A tryptophan on a beta strand is the most distinctive residue at this site on a DUF6984 family protein from Neisseria, offering a broad aromatic ring among leucines, prolines and several acidic side chains. The binder is a nanobody of 120 residues.

Target sequence: MAHPRPLDEREQRLLAILTARIFPPYRHSNFRHCGLVLPLDDGGMGSLRFVCPDAAAEETGGILPVAEYQADDSDGIPVLATLYALSDGSLYEIGIWKADFQAVRDFPP

Starting nanobody: QVQLVESGGGLVQPGGSLRLSCAASGFTFRNYIMSWVRQAPGEGFEWVSSISLSGITFDGDSAKGRFTTSRDDAKNTLYLQMSNLQPEDTGVYYCATIVVDRSRGTYDSWGQGTQVTVSS

Modelled complex:
Amino acid sequence: MAHPRPLDEREQRLLAILTARIFPPYRHSNFRHCGLVLPLDDGGMGSLRFVCPDAAAEETGGILPVAEYQADDSDGIPVLATLYALSDGSLYEIGIWKADFQAVRDFPP
Amino acid sequence: QVQLVESGGGLVQPGGSLRLSCAASGFTFRNYIMSWVRQAPGEGFEWVSSISLSGITFDGDSAKGRFTTSRDDAKNTLYLQMSNLQPEDTGVYYCATIVVDRSRGTYDSWGQGTQVTVSS
Repeated sequence: MAHPRPLDEREQRLLAILTARIFPPYRHSNFRHCGLVLPLDDGGMGSLRFVCPDAAAEETGGILPVAEYQADDSDGIPVLATLYALSDGSLYEIGIWKADFQAVRDFPP
Repeated sequence: QVQLVESGGGLVQPGGSLRLSCAASGFTFRNYIMSWVRQAPGEGFEWVSSISLSGITFDGDSAKGRFTTSRDDAKNTLYLQMSNLQPEDTGVYYCATIVVDRSRGTYDSWGQGTQVTVSS
């Protein structure tokens, strides 16, 4: 099992980009996180699950997409990042989709 | 259970148009990127287009300038409007998404496909 780690500089930039693009219904929401992520095994696309060390409750519902960001990877293939949050305002996941499902080379640019 | 059902395929002459539909059920459709993928006879899968949760479209080389992807979240339906069809567009068209298992490194949910045939 991979261990939680802090977001790196590229991931911090991506999170900043996403938080600037929160969808209108959620723009007044206070989204929060503990600064730790678990990388998901998605073939190198770069999806991340947010974690908090003291969180005990398992999420059973209420996962909401709250922001998107899209750009082409350095190979010209489209990449879409989606920020997900729980209904209580906790960040849940950054999902990364690359159109050919290959590893991401340079995202966000 | 996730289900994707494509329809609207058929036989069309070169230069013609078709509108494909994909009816989705068993998941919260509006929360997921949706994609069109096609397979010509004897070939591998080719990505055609995708549409994001907010309606931003991504077009593969084959779709640019000719195909328009849209979604209707109220009807849980994905659409592909194809125009100026050519024999090279012949194949089975699938809608696809990732709902269950991101770790597969590809789409984990597919429809049965709908046949598009463009006869010269």

Every structure and effect described here comes from computational prediction, and none has been measured. Numbering runs sequentially along each chain, without an antibody numbering scheme. Mutations are always in the nanobody, and each variant is compared with the baseline, the best design up to that point.

## Variant 1: position 31

What does Asn31Phe do in CDR1?

Result: The modelled interaction gets stronger, and this variant becomes the baseline. Asn31 touched only the target's Pro65, whereas the phenylalanine also reaches Leu64 and makes a backbone hydrogen bond to Tyr84. A large nonpolar ring probably covers this hydrophobic patch better than a small amide. In CDR3, Arg102 also gains contact with the target's Gly95, and Tyr107 a hydrogen bond to its Trp97.

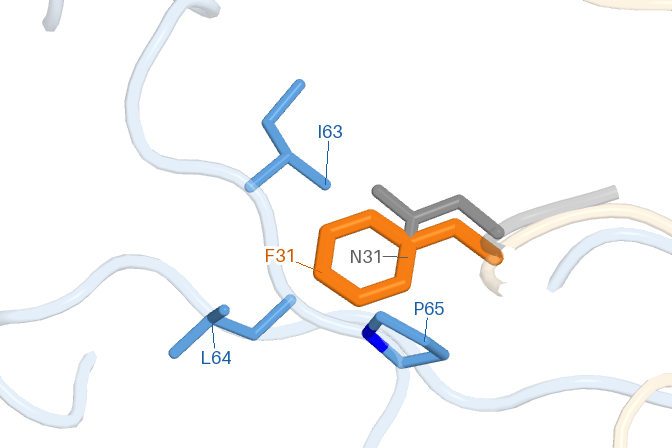
Asn31Phe beside Ile63, Leu64 and Pro65, with the old side chain gray, the new one orange and target residues blue. These views use one predicted model apiece and draw its polar contacts as dashes; the description keeps to bonds found in a majority of the models.

## Variant 2: position 58

How does Phe58Leu in CDR2 fare?

Result: Predicted affinity increases, so Leu58 is carried forward. Both side chains lie against the target's Gln70, Pro78, Leu80 and Trp97, and the nanobody's Tyr107 loses its hydrogen bond to Trp97. These contacts do not explain the gain, though the smaller leucine may fit more comfortably.

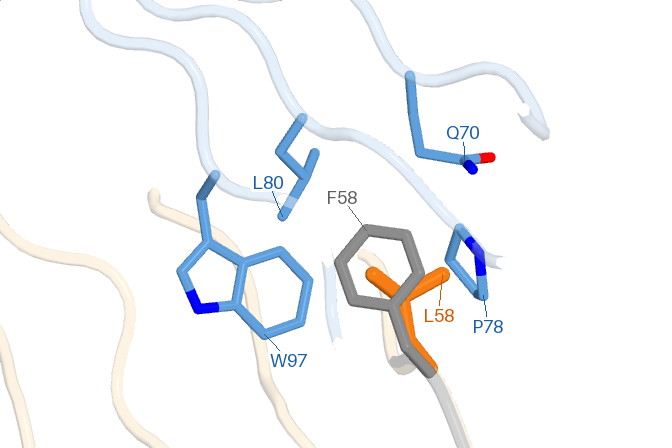
Phe58Leu with the target's Gln70, Pro78, Leu80 and Trp97.

## Variant 3: position 102

What follows from Arg102Ile in CDR3?

Result: The modelled interaction gets weaker, and the baseline stays. Arg102 formed a salt bridge with the target's Glu93, which isoleucine cannot do. The nanobody settles differently, with Ile102 against the target's Glu59, Ile63, Leu86 and Tyr92, while its Ile98 and Tyr107 leave Phe101. The charge pair may help hold CDR3 in place.

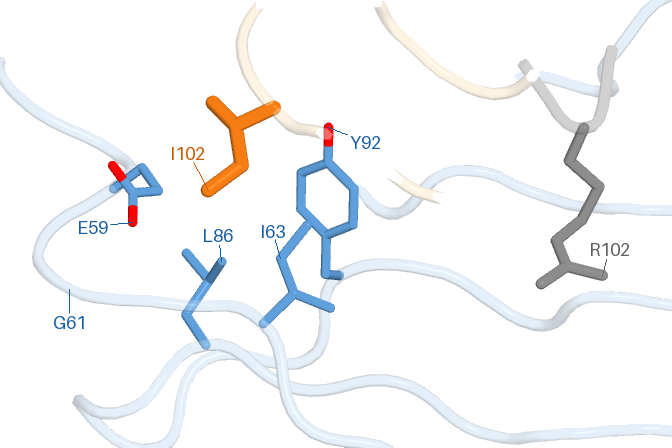
Arg102Ile near the target's Glu59, Ile63, Leu86 and Tyr92, with the old binder laid onto the new pose.

## Variant 4: positions 53 and 58

What happens with Leu53His + Leu58His in CDR2?

Result: Predicted affinity decreases sharply, and the pair is dropped. Leu53 had rested on the target's Pro65, and Leu58 on the patch around Leu80 and Trp97. No reliable placement emerges for the variant, so its contacts cannot be read. Polar histidines may suit these surfaces poorly, but neither can be singled out.

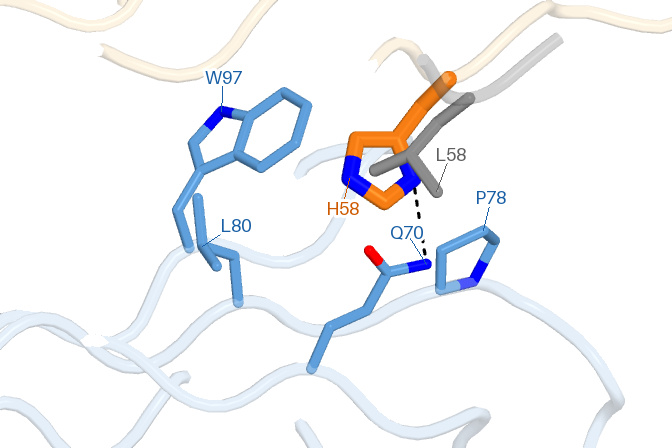
Leu58His with the target's Gln70, Pro78, Leu80 and Trp97.

## Variant 5: positions 50 and 105

How does the interface respond to Ser50Tyr + Gly105Ser, in CDR2 and CDR3?

Result: The modelled interaction gets much weaker, leaving the baseline in place. Tyr50 keeps the serine's contact with the target's Trp97 and adds a hydrogen bond to the Ala99 backbone. Ser105 meets the target's Met45 and Trp97, where glycine only grazed Asp42 and Phe101. However, the nanobody's Trp47 leaves Trp97, Leu58 leaves Leu80, and Arg102 loses its salt bridge. The added bulk may displace more useful contacts than it creates.

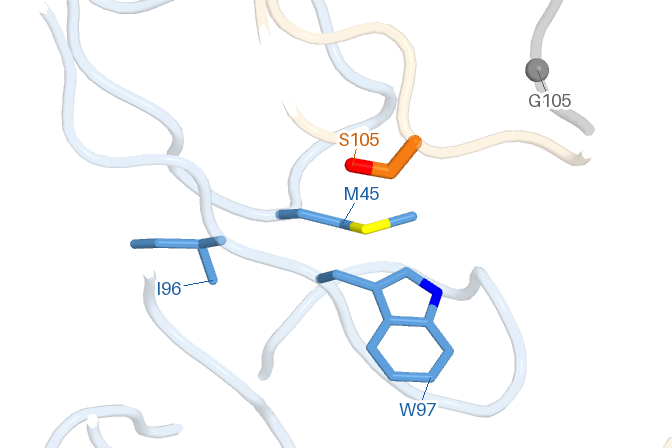
Gly105Ser near the target's Met45, Ile96 and Trp97, with the old binder laid onto the new pose.

## Variant 6: positions 50 and 52

What is the effect of Ser50Asp + Ser52Pro in CDR2?

Result: There is a large decrease in predicted affinity, and neither mutation is kept. The complex is too uncertain to interpret. Aspartate would put a charge where Ser50 met the target's Trp97, and proline lacks the hydroxyl that let Ser52 hydrogen-bond to the target's Glu68. Either could contribute.

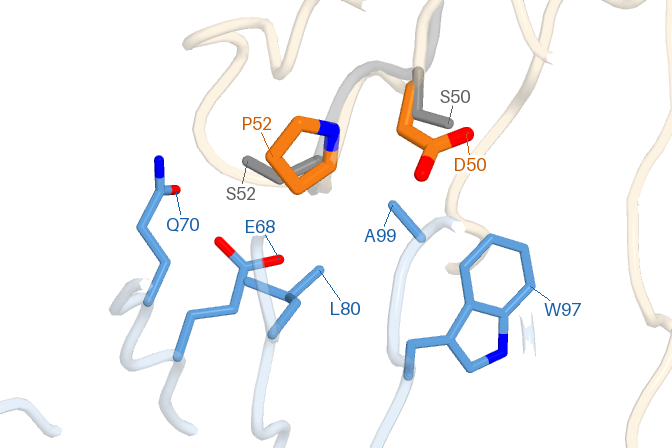
Ser50Asp + Ser52Pro with the target's Glu68, Gln70, Leu80, Trp97 and Ala99.

## Variant 7: positions 31 and 103

What comes of Phe31Asn + Ser103Arg, in CDR1 and CDR3?

Result: Predicted affinity decreases, so the baseline holds. The restored asparagine keeps the target's Pro65 but gives up Leu64. Arg103, like the serine, only brushes the target's Asp41 and Asp42 despite its complementary charge. Variant 1 suggests that losing the ring accounts for at least part of the decline.

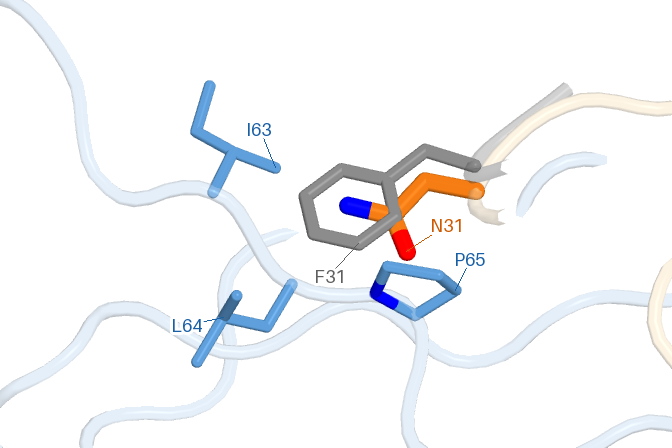
Phe31Asn beside the target's Ile63, Leu64 and Pro65.

## Variant 8: positions 31 and 52

How does Phe31Ile + Ser52Thr, in CDR1 and CDR2, compare?

Result: The modelled interaction gets far weaker, and both are discarded. Isoleucine is hydrophobic but shorter than phenylalanine, and it reaches the target's Pro65 without Leu64. Thr52 preserves the serine's hydrogen bond to Glu68 and contact with Leu80, although the nanobody's Leu58 loses Leu80. Reach may matter at position 31, but this pair does not isolate it.

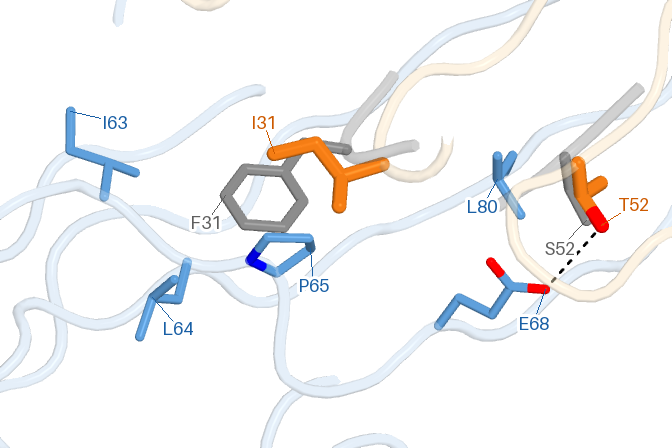
Phe31Ile + Ser52Thr with the target's Ile63, Leu64, Pro65, Glu68 and Leu80.

## Variant 9: position 50

What does Ser50Val do in CDR2?

Result: Predicted affinity decreases steeply, and Ser50 stays. Valine still touches the target's Trp97, but the nanobody moves: its Ile33 comes off Trp97, and its Ile98 and Tyr107 come off Phe101. Even a small branched side chain appears to be too much for this space.

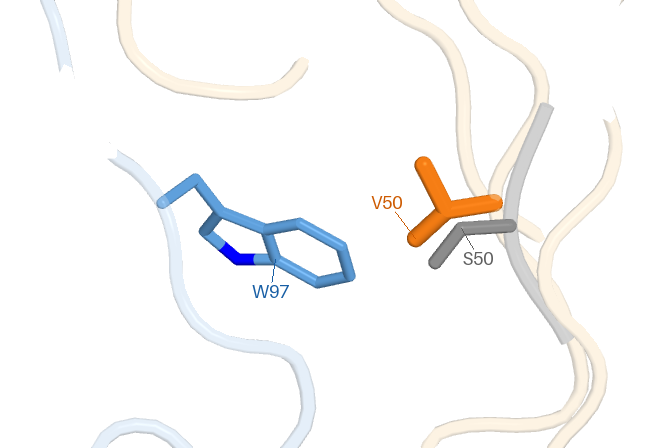
Ser50Val beside the target's Trp97.

## Variant 10: positions 103 and 107

What follows from Ser103Tyr + Tyr107Ile in CDR3?

Result: The modelled interaction gets weaker, and the baseline is unchanged. Tyr107 had leaned on the target's Phe101, while Ser103 skimmed Asp41 and Asp42. Neither replacement finds a lasting partner, and the nanobody repositions, taking its Leu58 away from the target's Pro78 and Trp97. Loss of the aromatic pairing is a plausible but unisolated cause.

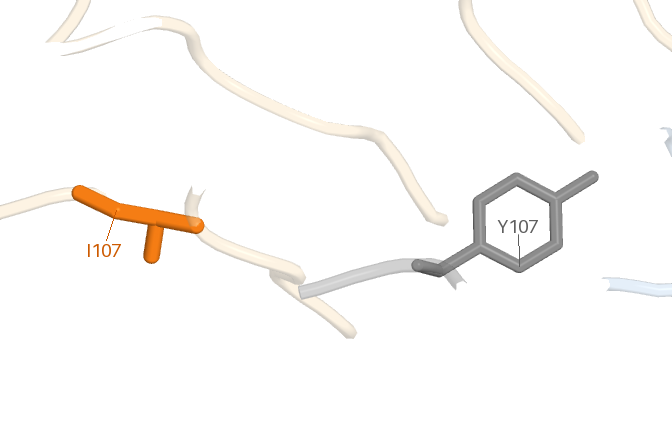
Tyr107Ile, with the old binder laid onto the new pose and no target residue close enough to draw.

## Variant 11: positions 53 and 54

What happens with Leu53Val + Ser54Gly in CDR2?

Result: Predicted affinity increases, and both mutations join the baseline. Val53 retains the target's Pro65 and adds Phe23, but loses the leucine's backbone hydrogen bond to Glu68. Gly54 bonds to Glu68 through its backbone, replacing the serine's bond. The nanobody's Ile56 also reaches Glu68, and Phe31 shows its backbone bond to Tyr84 again. Together, the smaller residues may let the loop nestle closer.

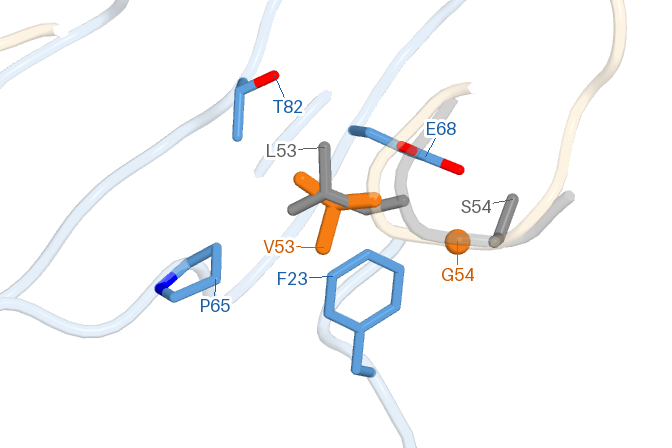
Leu53Val + Ser54Gly with the target's Phe23, Pro65, Glu68 and Thr82.

## Variant 12: positions 30 and 100

How does Arg30Ser + Val100Phe, in CDR1 and CDR3, fare?

Result: The modelled interaction gets stronger, making this the baseline. Neither old residue had a consistent target contact, nor does Phe100, and Ser30 only grazes the target's Pro65. The nanobody's Ser103 now rests against the target's Asp41. So little changes that the contacts leave the gain largely unexplained.

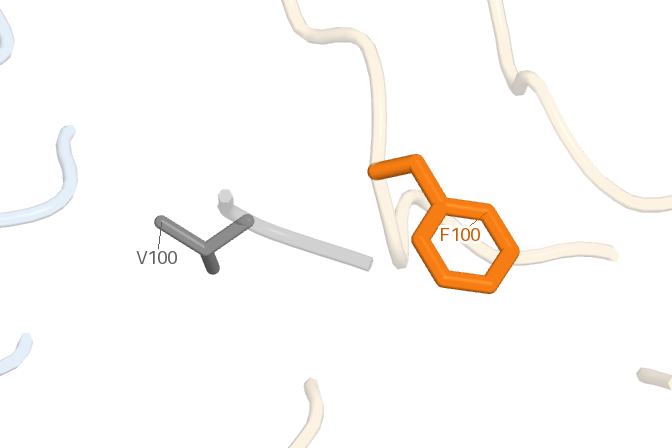
Val100Phe, with the old binder laid onto the new pose and no target residue close enough to draw.

## Variant 13: positions 54 and 103

What is the effect of Gly54Ile + Ser103Pro, in CDR2 and CDR3?

Result: Predicted affinity decreases greatly, so neither is retained. Ile54 touches the target's Phe23 and Glu68 but lacks the glycine's backbone hydrogen bond, and Pro103 gives up Asp41. The nanobody shifts, its Val53 leaving Pro65 and its Ile56 leaving Glu68 and Gln70. Bulk at 54 may pry CDR2 away, though the rigid proline could also contribute.

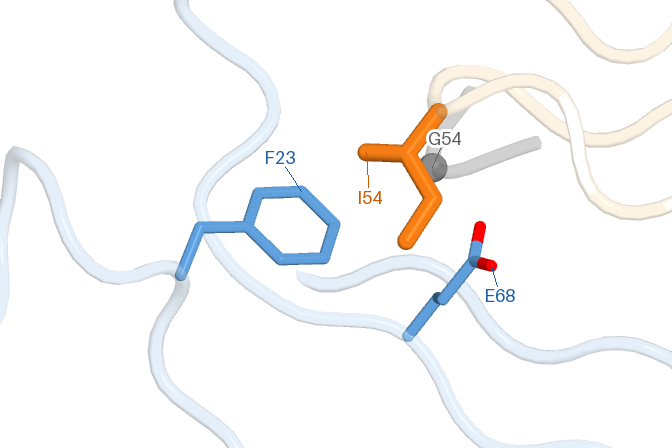
Gly54Ile beside the target's Phe23 and Glu68.

## Variant 14: position 52

What does Ser52Thr in CDR2 do on its own?

Result: Predicted affinity is about the same, and the baseline keeps serine. Threonine also has a hydroxyl, and it maintains the bond to the target's Glu68 and the contact with Leu80. The nanobody's Ile56 and Leu58 lose some contacts while Arg102 and Tyr107 gain others. This tolerance points to Phe31Ile as the likelier problem in variant 8, although the baseline has since changed.

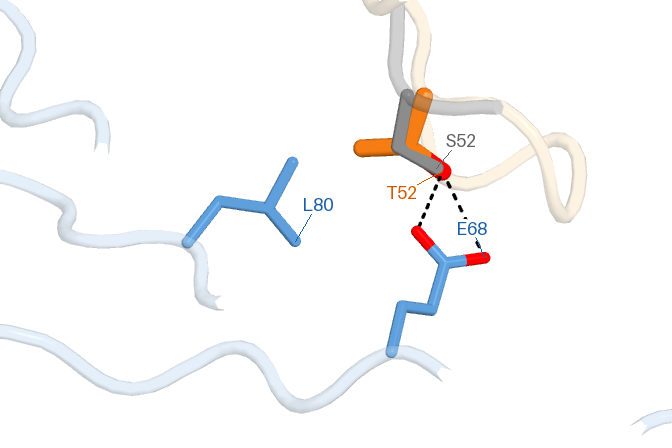
Ser52Thr with the target's Glu68 and Leu80.

## Variant 15: position 56

How does the interface respond to Ile56His in CDR2?

Result: The modelled interaction is essentially unchanged, and Ile56 stays. Isoleucine lay against the target's Glu68 and Gln70, whereas histidine just brushes Glu68. The nanobody's Leu58 loses Leu80, and its Tyr107 gains a hydrogen bond to Trp97. Packing at 56 seems to contribute little, or its loss is offset.

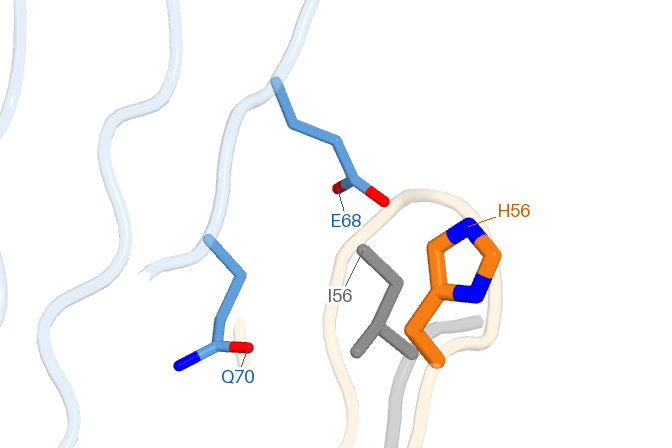
Ile56His with the target's Glu68 and Gln70.

## Variant 16: positions 53 and 58

What comes of Val53Leu + Leu58Phe, which restores two starting residues in CDR2?

Result: The modelled interaction gets much weaker, so Val53 and Leu58 remain. Leu53 trades the target's Phe23 for Thr82 and a backbone bond to Glu68, keeping Pro65. Phe58 touches the same target residues as leucine. The contacts hardly explain so large a drop, but its direction agrees with variants 2 and 11, where smaller side chains were favored.

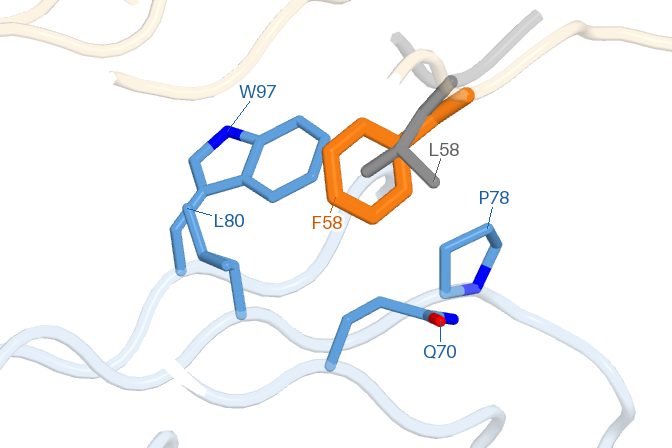
Leu58Phe with the target's Gln70, Pro78, Leu80 and Trp97.

## Variant 17: position 50

What follows from Ser50Lys in CDR2?

Result: Predicted affinity decreases sharply, and the baseline stands. The model finds no dependable arrangement for the complex. A long, charged side chain probably cannot fit where serine meets the target's Trp97. Tyrosine, aspartate, valine and lysine differ chemically but are all larger than serine, which suggests a size limit.

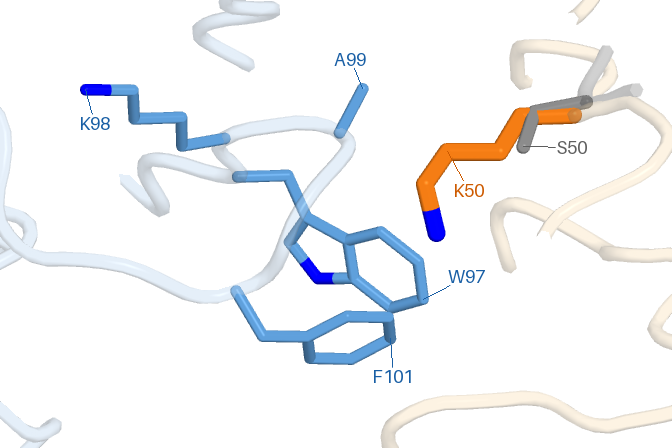
Ser50Lys with the target's Trp97, Lys98, Ala99 and Phe101.

## Variant 18: positions 35 and 107

What happens with Ser35Asn + Tyr107Arg, in CDR1 and CDR3?

Result: The modelled interaction gets far weaker, and the pair is set aside. Asn35 presses against the target's Trp97, which serine only skimmed, and Arg107 loses the tyrosine's contact with Phe101. The nanobody reorients, its Leu58 leaving Trp97 and its Ile56 leaving Glu68 and Gln70. Crowding the tryptophan, losing the aromatic pairing, or both could be responsible.

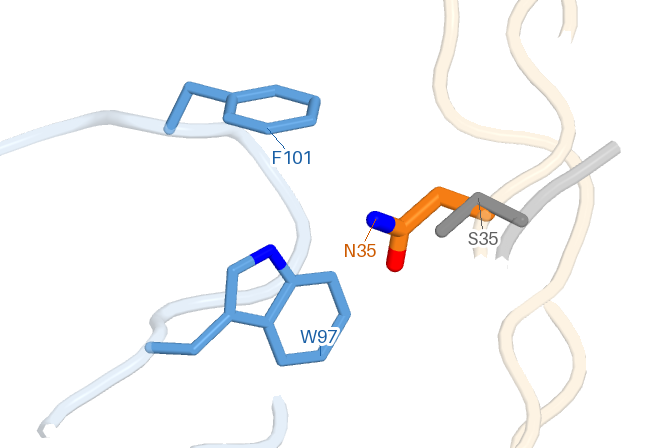
Ser35Asn with the target's Trp97 and Phe101.

## The resulting design

The best design overall is variant 12, carrying Arg30Ser + Asn31Phe + Leu53Val + Ser54Gly + Phe58Leu + Val100Phe. Its modelled interaction is far stronger than that of the starting nanobody, and its interface is predicted with confidence.

Final nanobody: QVQLVESGGGLVQPGGSLRLSCAASGFTFSFYIMSWVRQAPGEGFEWVSSISVGGITLDGDSAKGRFTTSRDDAKNTLYLQMSNLQPEDTGVYYCATIVFDRSRGTYDSWGQGTQVTVSS

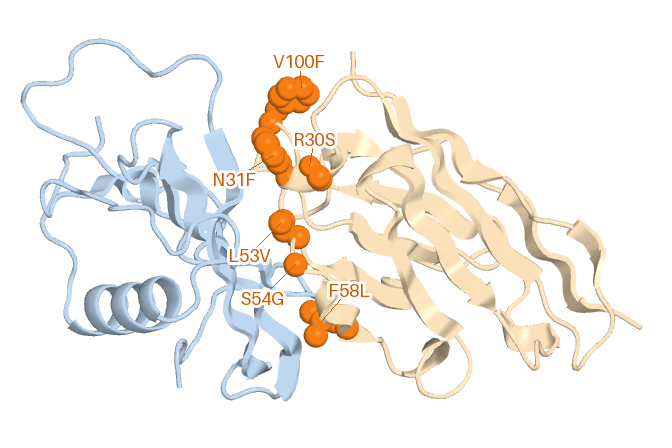
The whole final complex, with the target pale blue, the binder pale orange and side chains that differ from the start as orange spheres.

## What this target wants

The predictions favor a close, uncrowded fit around the target's Trp97, which is surrounded by the nanobody's Ile33, framework Trp47, Ser50 and Leu58. Position 50 does best as a small serine, and leucine is preferred to phenylalanine at 58. Position 31 rewards a large aromatic ring that spans the target's Ile63, Leu64 and Pro65.

Near the target's Glu68, the predictions favor a small hydroxyl side chain at nanobody position 52, with compact Val53 and Gly54 as a pair. Position 56 tolerates either isoleucine or histidine. In CDR3, they favor Arg102 for its salt bridge to the target's Glu93 and, less certainly, Tyr107 alongside Ile98 against the target's Phe101. Ser30 and Phe100 help as a pair, for reasons that remain unclear.

The changes to avoid, by these predictions, are enlarging position 50, shrinking 31 and removing the charge at 102. Bulk at 35 or 54, proline at 52, histidines at 53 and 58, and a nonaromatic residue at 107 are also suspect, though each was tried only alongside another mutation.